# A nanobody against a lipoyl-binding domain, mutation by mutation

The target was a lipoyl-binding domain-containing protein, or possibly one domain of it: MVVRAKIRKIFMPALSSTMTEGKIVSWTAAEGDRVSKEDAVVVVESDKADMDVETFHDGIVAAVLVPAGESAPVGAPIALLAESEEEV

The starting binder was a nanobody (VHH): QLQLVESGGGLVQPGGSLRLSCEASGSISGIKYSAWYRQAPGKQRELVAWIFSDGLLGYADSVKGRFTISRDNAKNTVYLQMNSLRPEDTAIYYCAAFQYLRGRGTLHWGKGTPVTVSS

Co-folded model of the target and the binder:
Amino acid sequence: MVVRAKIRKIFMPALSSTMTEGKIVSWTAAEGDRVSKEDAVVVVESDKADMDVETFHDGIVAAVLVPAGESAPVGAPIALLAESEEEV
Amino acid sequence: QLQLVESGGGLVQPGGSLRLSCEASGSISGIKYSAWYRQAPGKQRELVAWIFSDGLLGYADSVKGRFTISRDNAKNTVYLQMNSLRPEDTAIYYCAAFQYLRGRGTLHWGKGTPVTVSS
């Protein structure tokens, strides 16, 4: 059986009903870090407060798509995880 | 080495259209994500449009309905069709691609193509 790496997406969440974009305050996980489901990976500034965003998946942080200090729209990918490290 | 070259920028009147191209060359295997970012003078860079290799795509609210991202795999090119352009769309537009090979991921950037929307 061959297992291939899956690329999972971490998206900018809607932290309030009026939020259309969020600012990345800081990343708590860096590219190359192993993270587990429900780990906080990034702090996002919403219109009301800074909030932790958790990953829904285990994996290795493969990319940070929106660096700290930059903004992304709600629903945009902000990071990628590699769920499996096996390669074919 | 993966190289990204943007083209298609320029000066256009409000209400006009431009089509940006981002051609990938060199080591092109393993591209999982392509996107357009933009940066206006004095502003932070922002993600504008994205497309994943599995076909998932999306847009910033500020450009929805006006911009369309697409990909031609035969040409290794990602496009951004920009319609109904506004002065607020003035920026340097950057192509980015995420390449994942052998357990390593790298986000690659083009040099940018300037777009000016002005009467």

Residues are numbered sequentially along each chain, not by an antibody scheme. Every binding verdict here came from a prediction, and the structures too were computed rather than measured.

The site was a largely hydrophobic stretch of the target's strands and loops, including I7, F11, A62, A63, L65, P73, P77, L80 and A82, with a positive charge at K9. The nanobody met it with all three CDR loops and part of its framework. Each candidate was made from the running best and compared with it.

## The CDR loops across the site

The short version for F98->P: likely far worse binding. In the starting binder, F98 of CDR3 lay against target A62, A63 and L80. With proline, no reliable binding pose emerged. Proline removes the aromatic ring and restricts the backbone, and either could have been responsible.

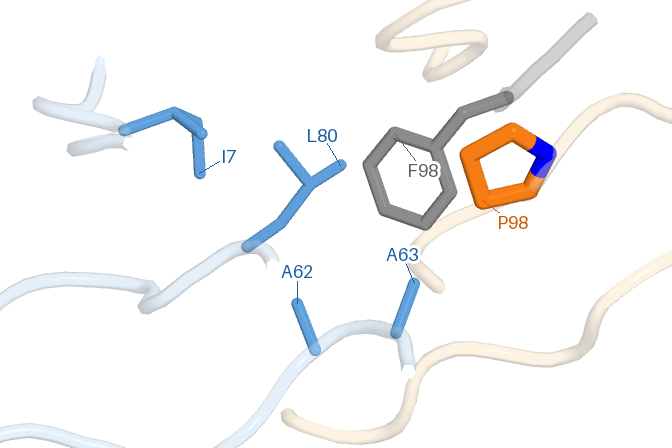
Binder F98->P near target I7, A62, A63 and L80, with the old side chain gray, the new one orange and target residues blue. Each close-up shows one of several predicted models, with close polar atoms joined by dashes; only those that persist from model to model count as bonds in the text.

Binding-wise, the L56->A candidate was predicted to be impaired. The CDR2 leucine had rested on target K9 and F11, and the alanine version could not be placed with confidence. A methyl group was probably too short to reach them.

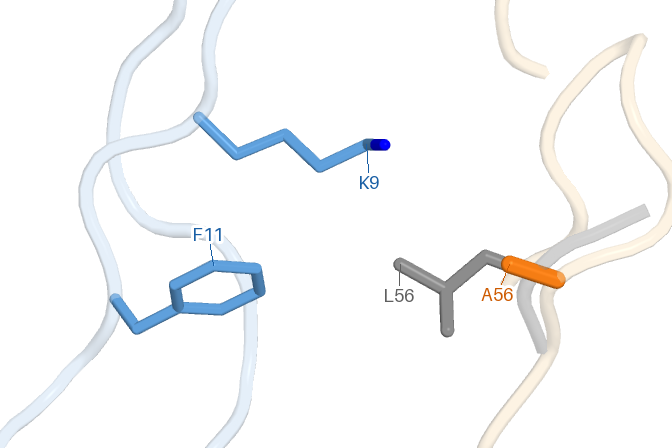
Binder L56->A beside target K9 and F11.

Following Y100->N, the binder was expected to hold the target far less tightly. This CDR3 tyrosine had covered target A5, I7, A62 and A82. Asparagine gave no convincing pose, plausibly because a small polar amide is a poor cover for a nonpolar patch.

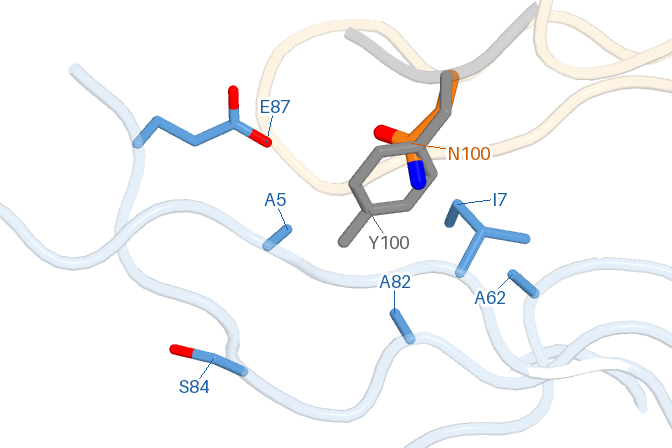
Binder Y100->N, overlaid on the earlier pose, near target A5, I7, A62 and A82.

With Y33->F included, the binder was predicted to track the running best closely. The CDR1 ring still met target L65 and now also touched P77, while binder L56 lost contact with target F11. The hydroxyl seemed dispensable, but the mutation was not kept.

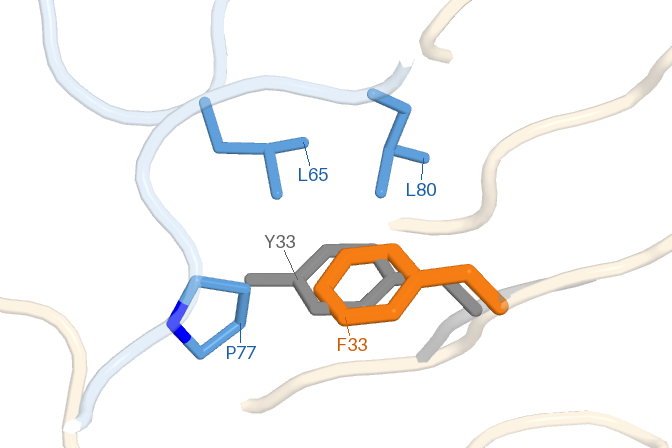
Binder Y33->F beside target L65, P77 and L80.

Under D54->S, the modelled interface became far weaker. D54 in CDR2 had formed a salt bridge with target K9, and the serine candidate had no dependable pose. Serine can hydrogen-bond but is neutral, which suggested that the charge mattered.

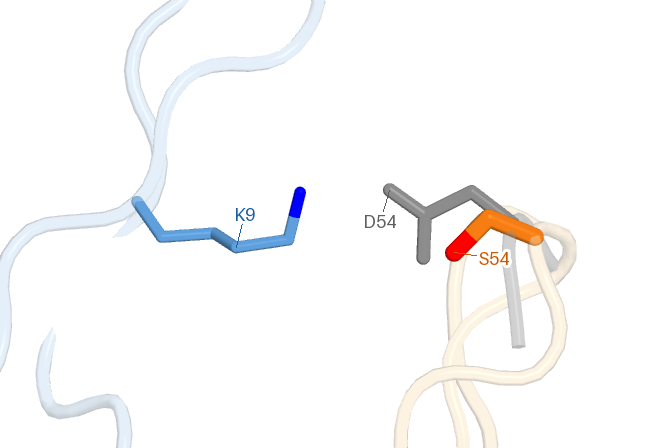
Binder D54->S, overlaid on the earlier pose, next to target K9.

## CDR3 and the target's strands

The short version for F98->W: likely better binding. Tryptophan kept the contacts with target A62, A63 and L80 and extended to I7, although binder Y100 lost touch with target A62. The larger ring system probably covered this hydrophobic surface more fully. This candidate became the running best.

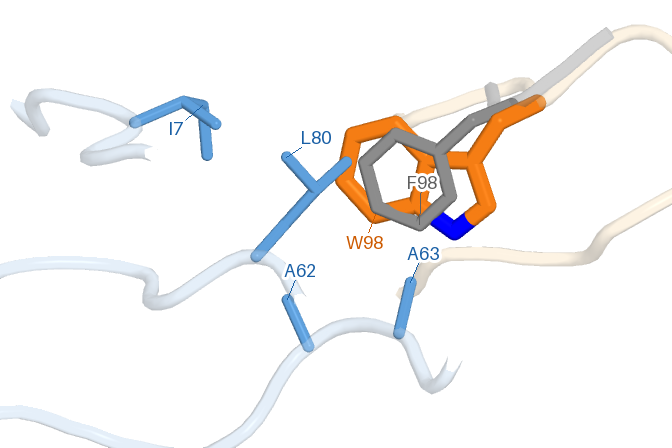
Binder F98->W among target I7, A62, A63 and L80.

In predicted binding, the T106->S candidate was essentially unchanged. Neither side chain made a lasting contact with the target from this CDR3 position, so losing a methyl group presumably mattered little. T106 stayed.

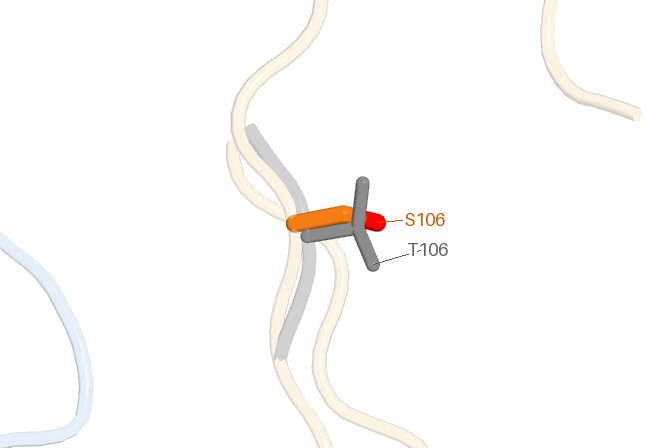
Binder T106->S, with no target residue close enough to be drawn.

## Around target L65, P77 and K9

Following Y33->R and Y100->R together, the binder was predicted to bind far less tightly. Binder Y33 had leaned on target L65, and binder Y100 on target I7 and A82. The double mutant could not be positioned reliably. Charged groups may have suited these nonpolar surfaces poorly, though neither mutation was tested alone.

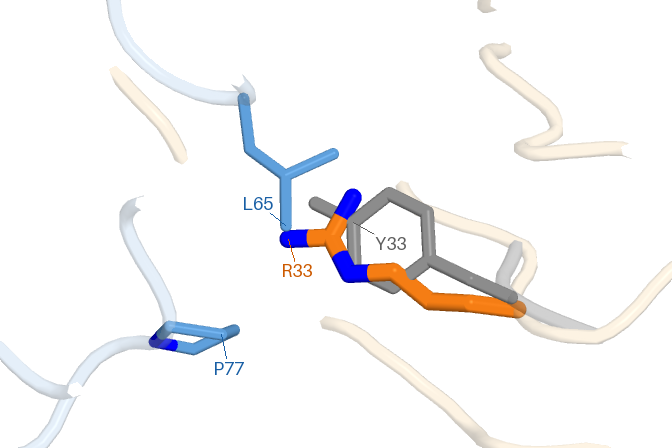
Binder Y33->R, overlaid on the earlier pose, near target L65 and P77.

With F52->T and W98->F included, the binder was expected to fall far short of the running best. F52 in CDR2 had sat against target K9, P77 and L80, and binder W98 against target I7, A62, A63 and L80. No trustworthy pose remained. Reverting position 98 undid the earlier gain, and removing the ring at 52 probably added to the loss.

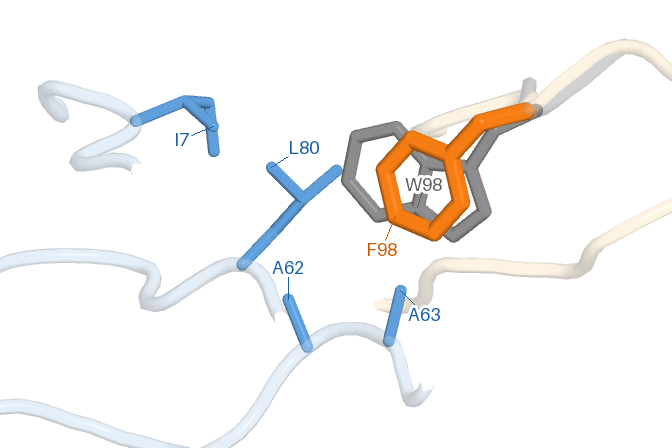
Binder W98->F, overlaid on the earlier pose, among target I7, A62, A63 and L80.

Under D54->S and L107->Q, the computed interface became far weaker. The pair replaced the salt-bridge partner of target K9 and a CDR3 leucine that touched target L65, leaving the pose uncertain. Since D54->S had already been very costly alone, this said little about position 107.

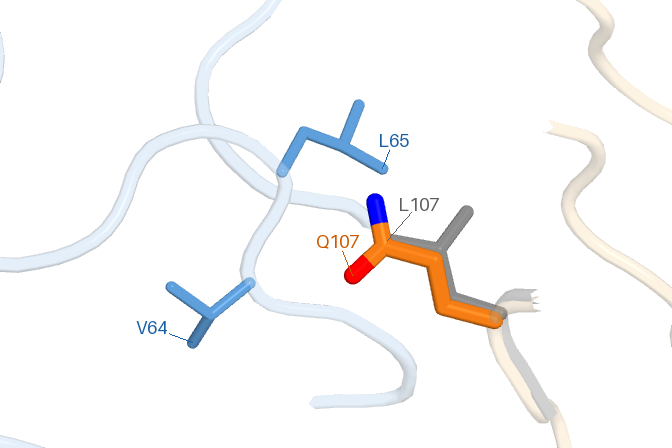
Binder L107->Q, overlaid on the earlier pose, beside target V64 and L65.

The short version for F52->D: likely far worse binding. An acid near target K9 might look attractive, but the phenylalanine had also covered target P77 and L80, and aspartate yielded no credible pose. This position apparently called for a broad nonpolar face more than a matching charge.

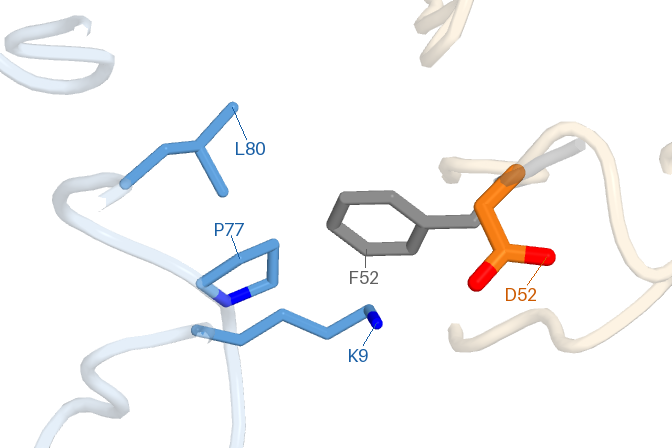
Binder F52->D, overlaid on the earlier pose, near target K9, P77 and L80.

Binding-wise, the candidate with L56->E and Y100->W was predicted to be improved. Binder E56 gave up leucine's contact with target F11, but still lay along target K9 and added a salt bridge to it. Binder W100 kept target I7 and A82 and regained A62. Both charge pairing and a wider ring could have helped, and the gain could not be assigned to either. Both joined W98 in the running best.

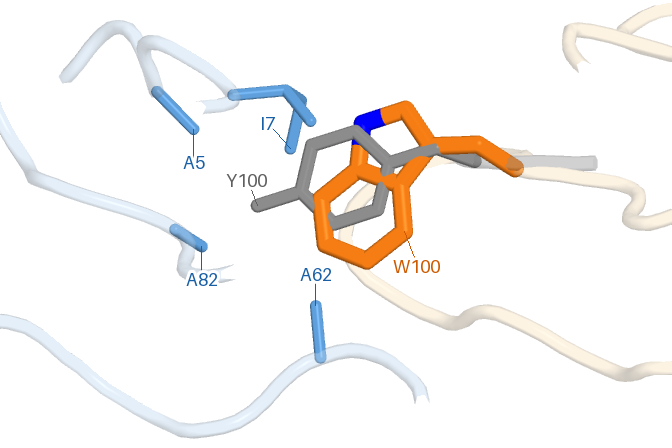
Binder Y100->W among target A5, I7, A62 and A82.

## The hydrophobic surface from target P77 to I7

Following F52->L and T106->R, the binder was expected to grip the target far less tightly. Binder F52 had been pressed against target K9, P77 and L80, whereas binder T106 had no stable partner. With no reliable pose, this candidate alone could not separate their effects.

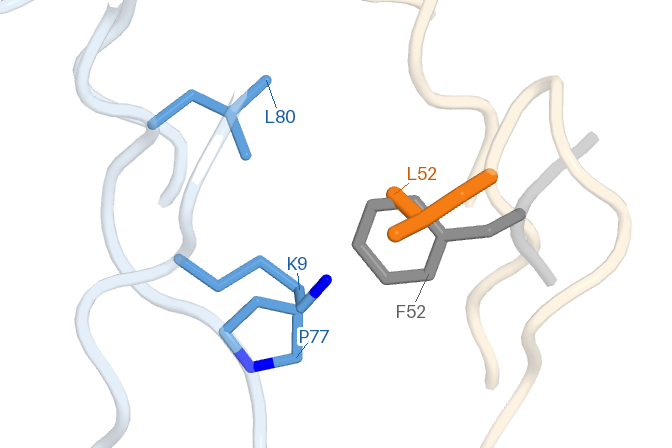
Binder F52->L, from the double mutant, near target K9, P77 and L80.

With only F52->L included, the binder was again predicted to underperform the running best by a wide margin, so the arginine was not needed for the drop. Again the pose was uncertain. Leucine is hydrophobic but smaller and branched, which suggested that target K9, P77 and L80 were better matched by a flat ring.

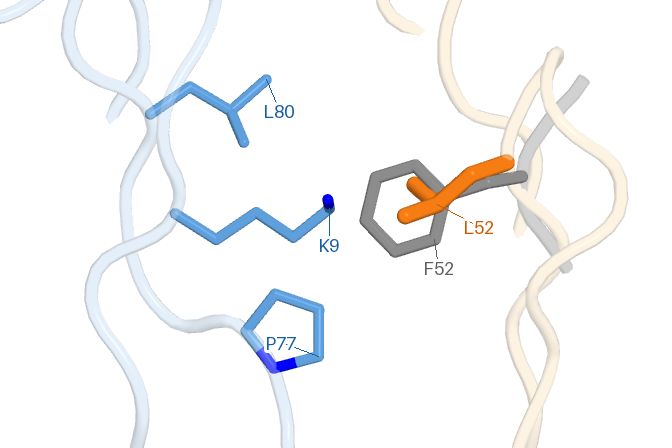
Binder F52->L on its own, near target K9, P77 and L80.

Under W98->F, the modelled interface became weaker. In this running best, binder W98 touched target A62, A63 and L80, and phenylalanine touched the same residues, so the contacts did not explain the difference. The result did agree with the earlier preference for tryptophan, which stayed.

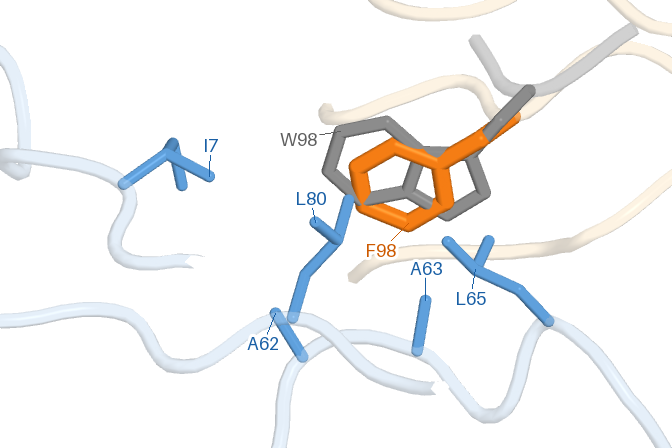
Binder W98->F among target I7, A62, A63, L65 and L80.

The short version for W50->I: likely far worse binding. This CDR2 tryptophan had spread across target P73, A76 and P77. The isoleucine candidate found no convincing placement, perhaps because a compact side chain could not span that stretch.

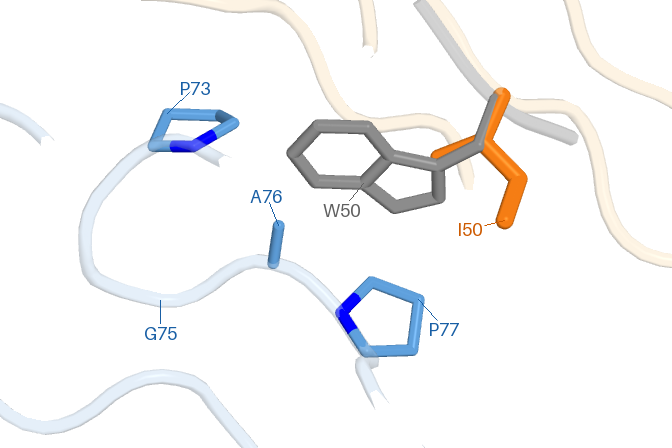
Binder W50->I, overlaid on the earlier pose, near target P73, G75, A76 and P77.

In predicted binding, the K32->I candidate was improved. The CDR1 lysine had made no consistent contact, while isoleucine settled against target I7, plausibly extending the hydrophobic interface. Other contacts shifted too: binder Y33 gained target P77, binder W50 gained target G75, and binder E56 gained target F11. In the framework, Y37 lost its hydrogen bond to the backbone of target L65, R45 stopped resting on target E70, and E46 was no longer near the like charge of target E21. The benefit may therefore have reached beyond position 32. The mutation was kept.

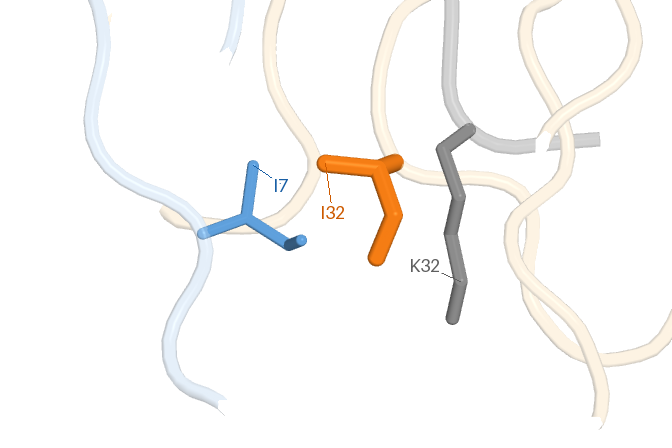
Binder K32->I beside target I7.

## The whole interface

The best design overall carried K32->I, L56->E, F98->W and Y100->W: QLQLVESGGGLVQPGGSLRLSCEASGSISGIIYSAWYRQAPGKQRELVAWIFSDGELGYADSVKGRFTISRDNAKNTVYLQMNSLRPEDTAIYYCAAWQWLRGRGTLHWGKGTPVTVSS

It was predicted to bind far better than the starting nanobody, with moderate confidence in the modelled interface.

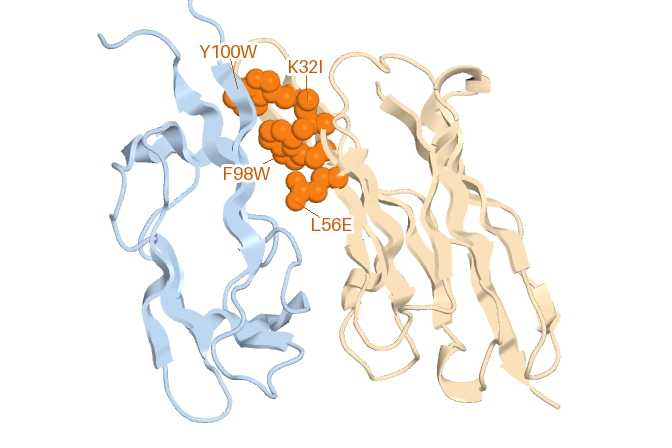
The final complex, with the target pale blue, the binder pale orange and side chains that differ from the start shown as orange spheres.

The predictions favored broad aromatic side chains over this target's hydrophobic surface. In CDR2, that meant W50 over target G75, A76 and P77, and F52 against target K9, P77 and L80. In CDR3, it meant tryptophan over phenylalanine at 98, facing target A62, A63 and L80, and a large aromatic at 100, facing target I7 and A82. In CDR1, isoleucine was preferred to lysine at 32, while tyrosine and phenylalanine served about equally at 33.

Around target K9, the predictions favored an acid at binder position 54 and a side chain longer than alanine at 56. Glutamate fitted there, although it was only tried together with W100. The changes they argued against were neutralizing D54, putting proline at 98, trading the rings at 50, 52 or 100 for smaller side chains, and placing arginines at 33 and 100 together. At 50 and 52, even the hydrophobic replacements tried were predicted to fall far short of the aromatic rings.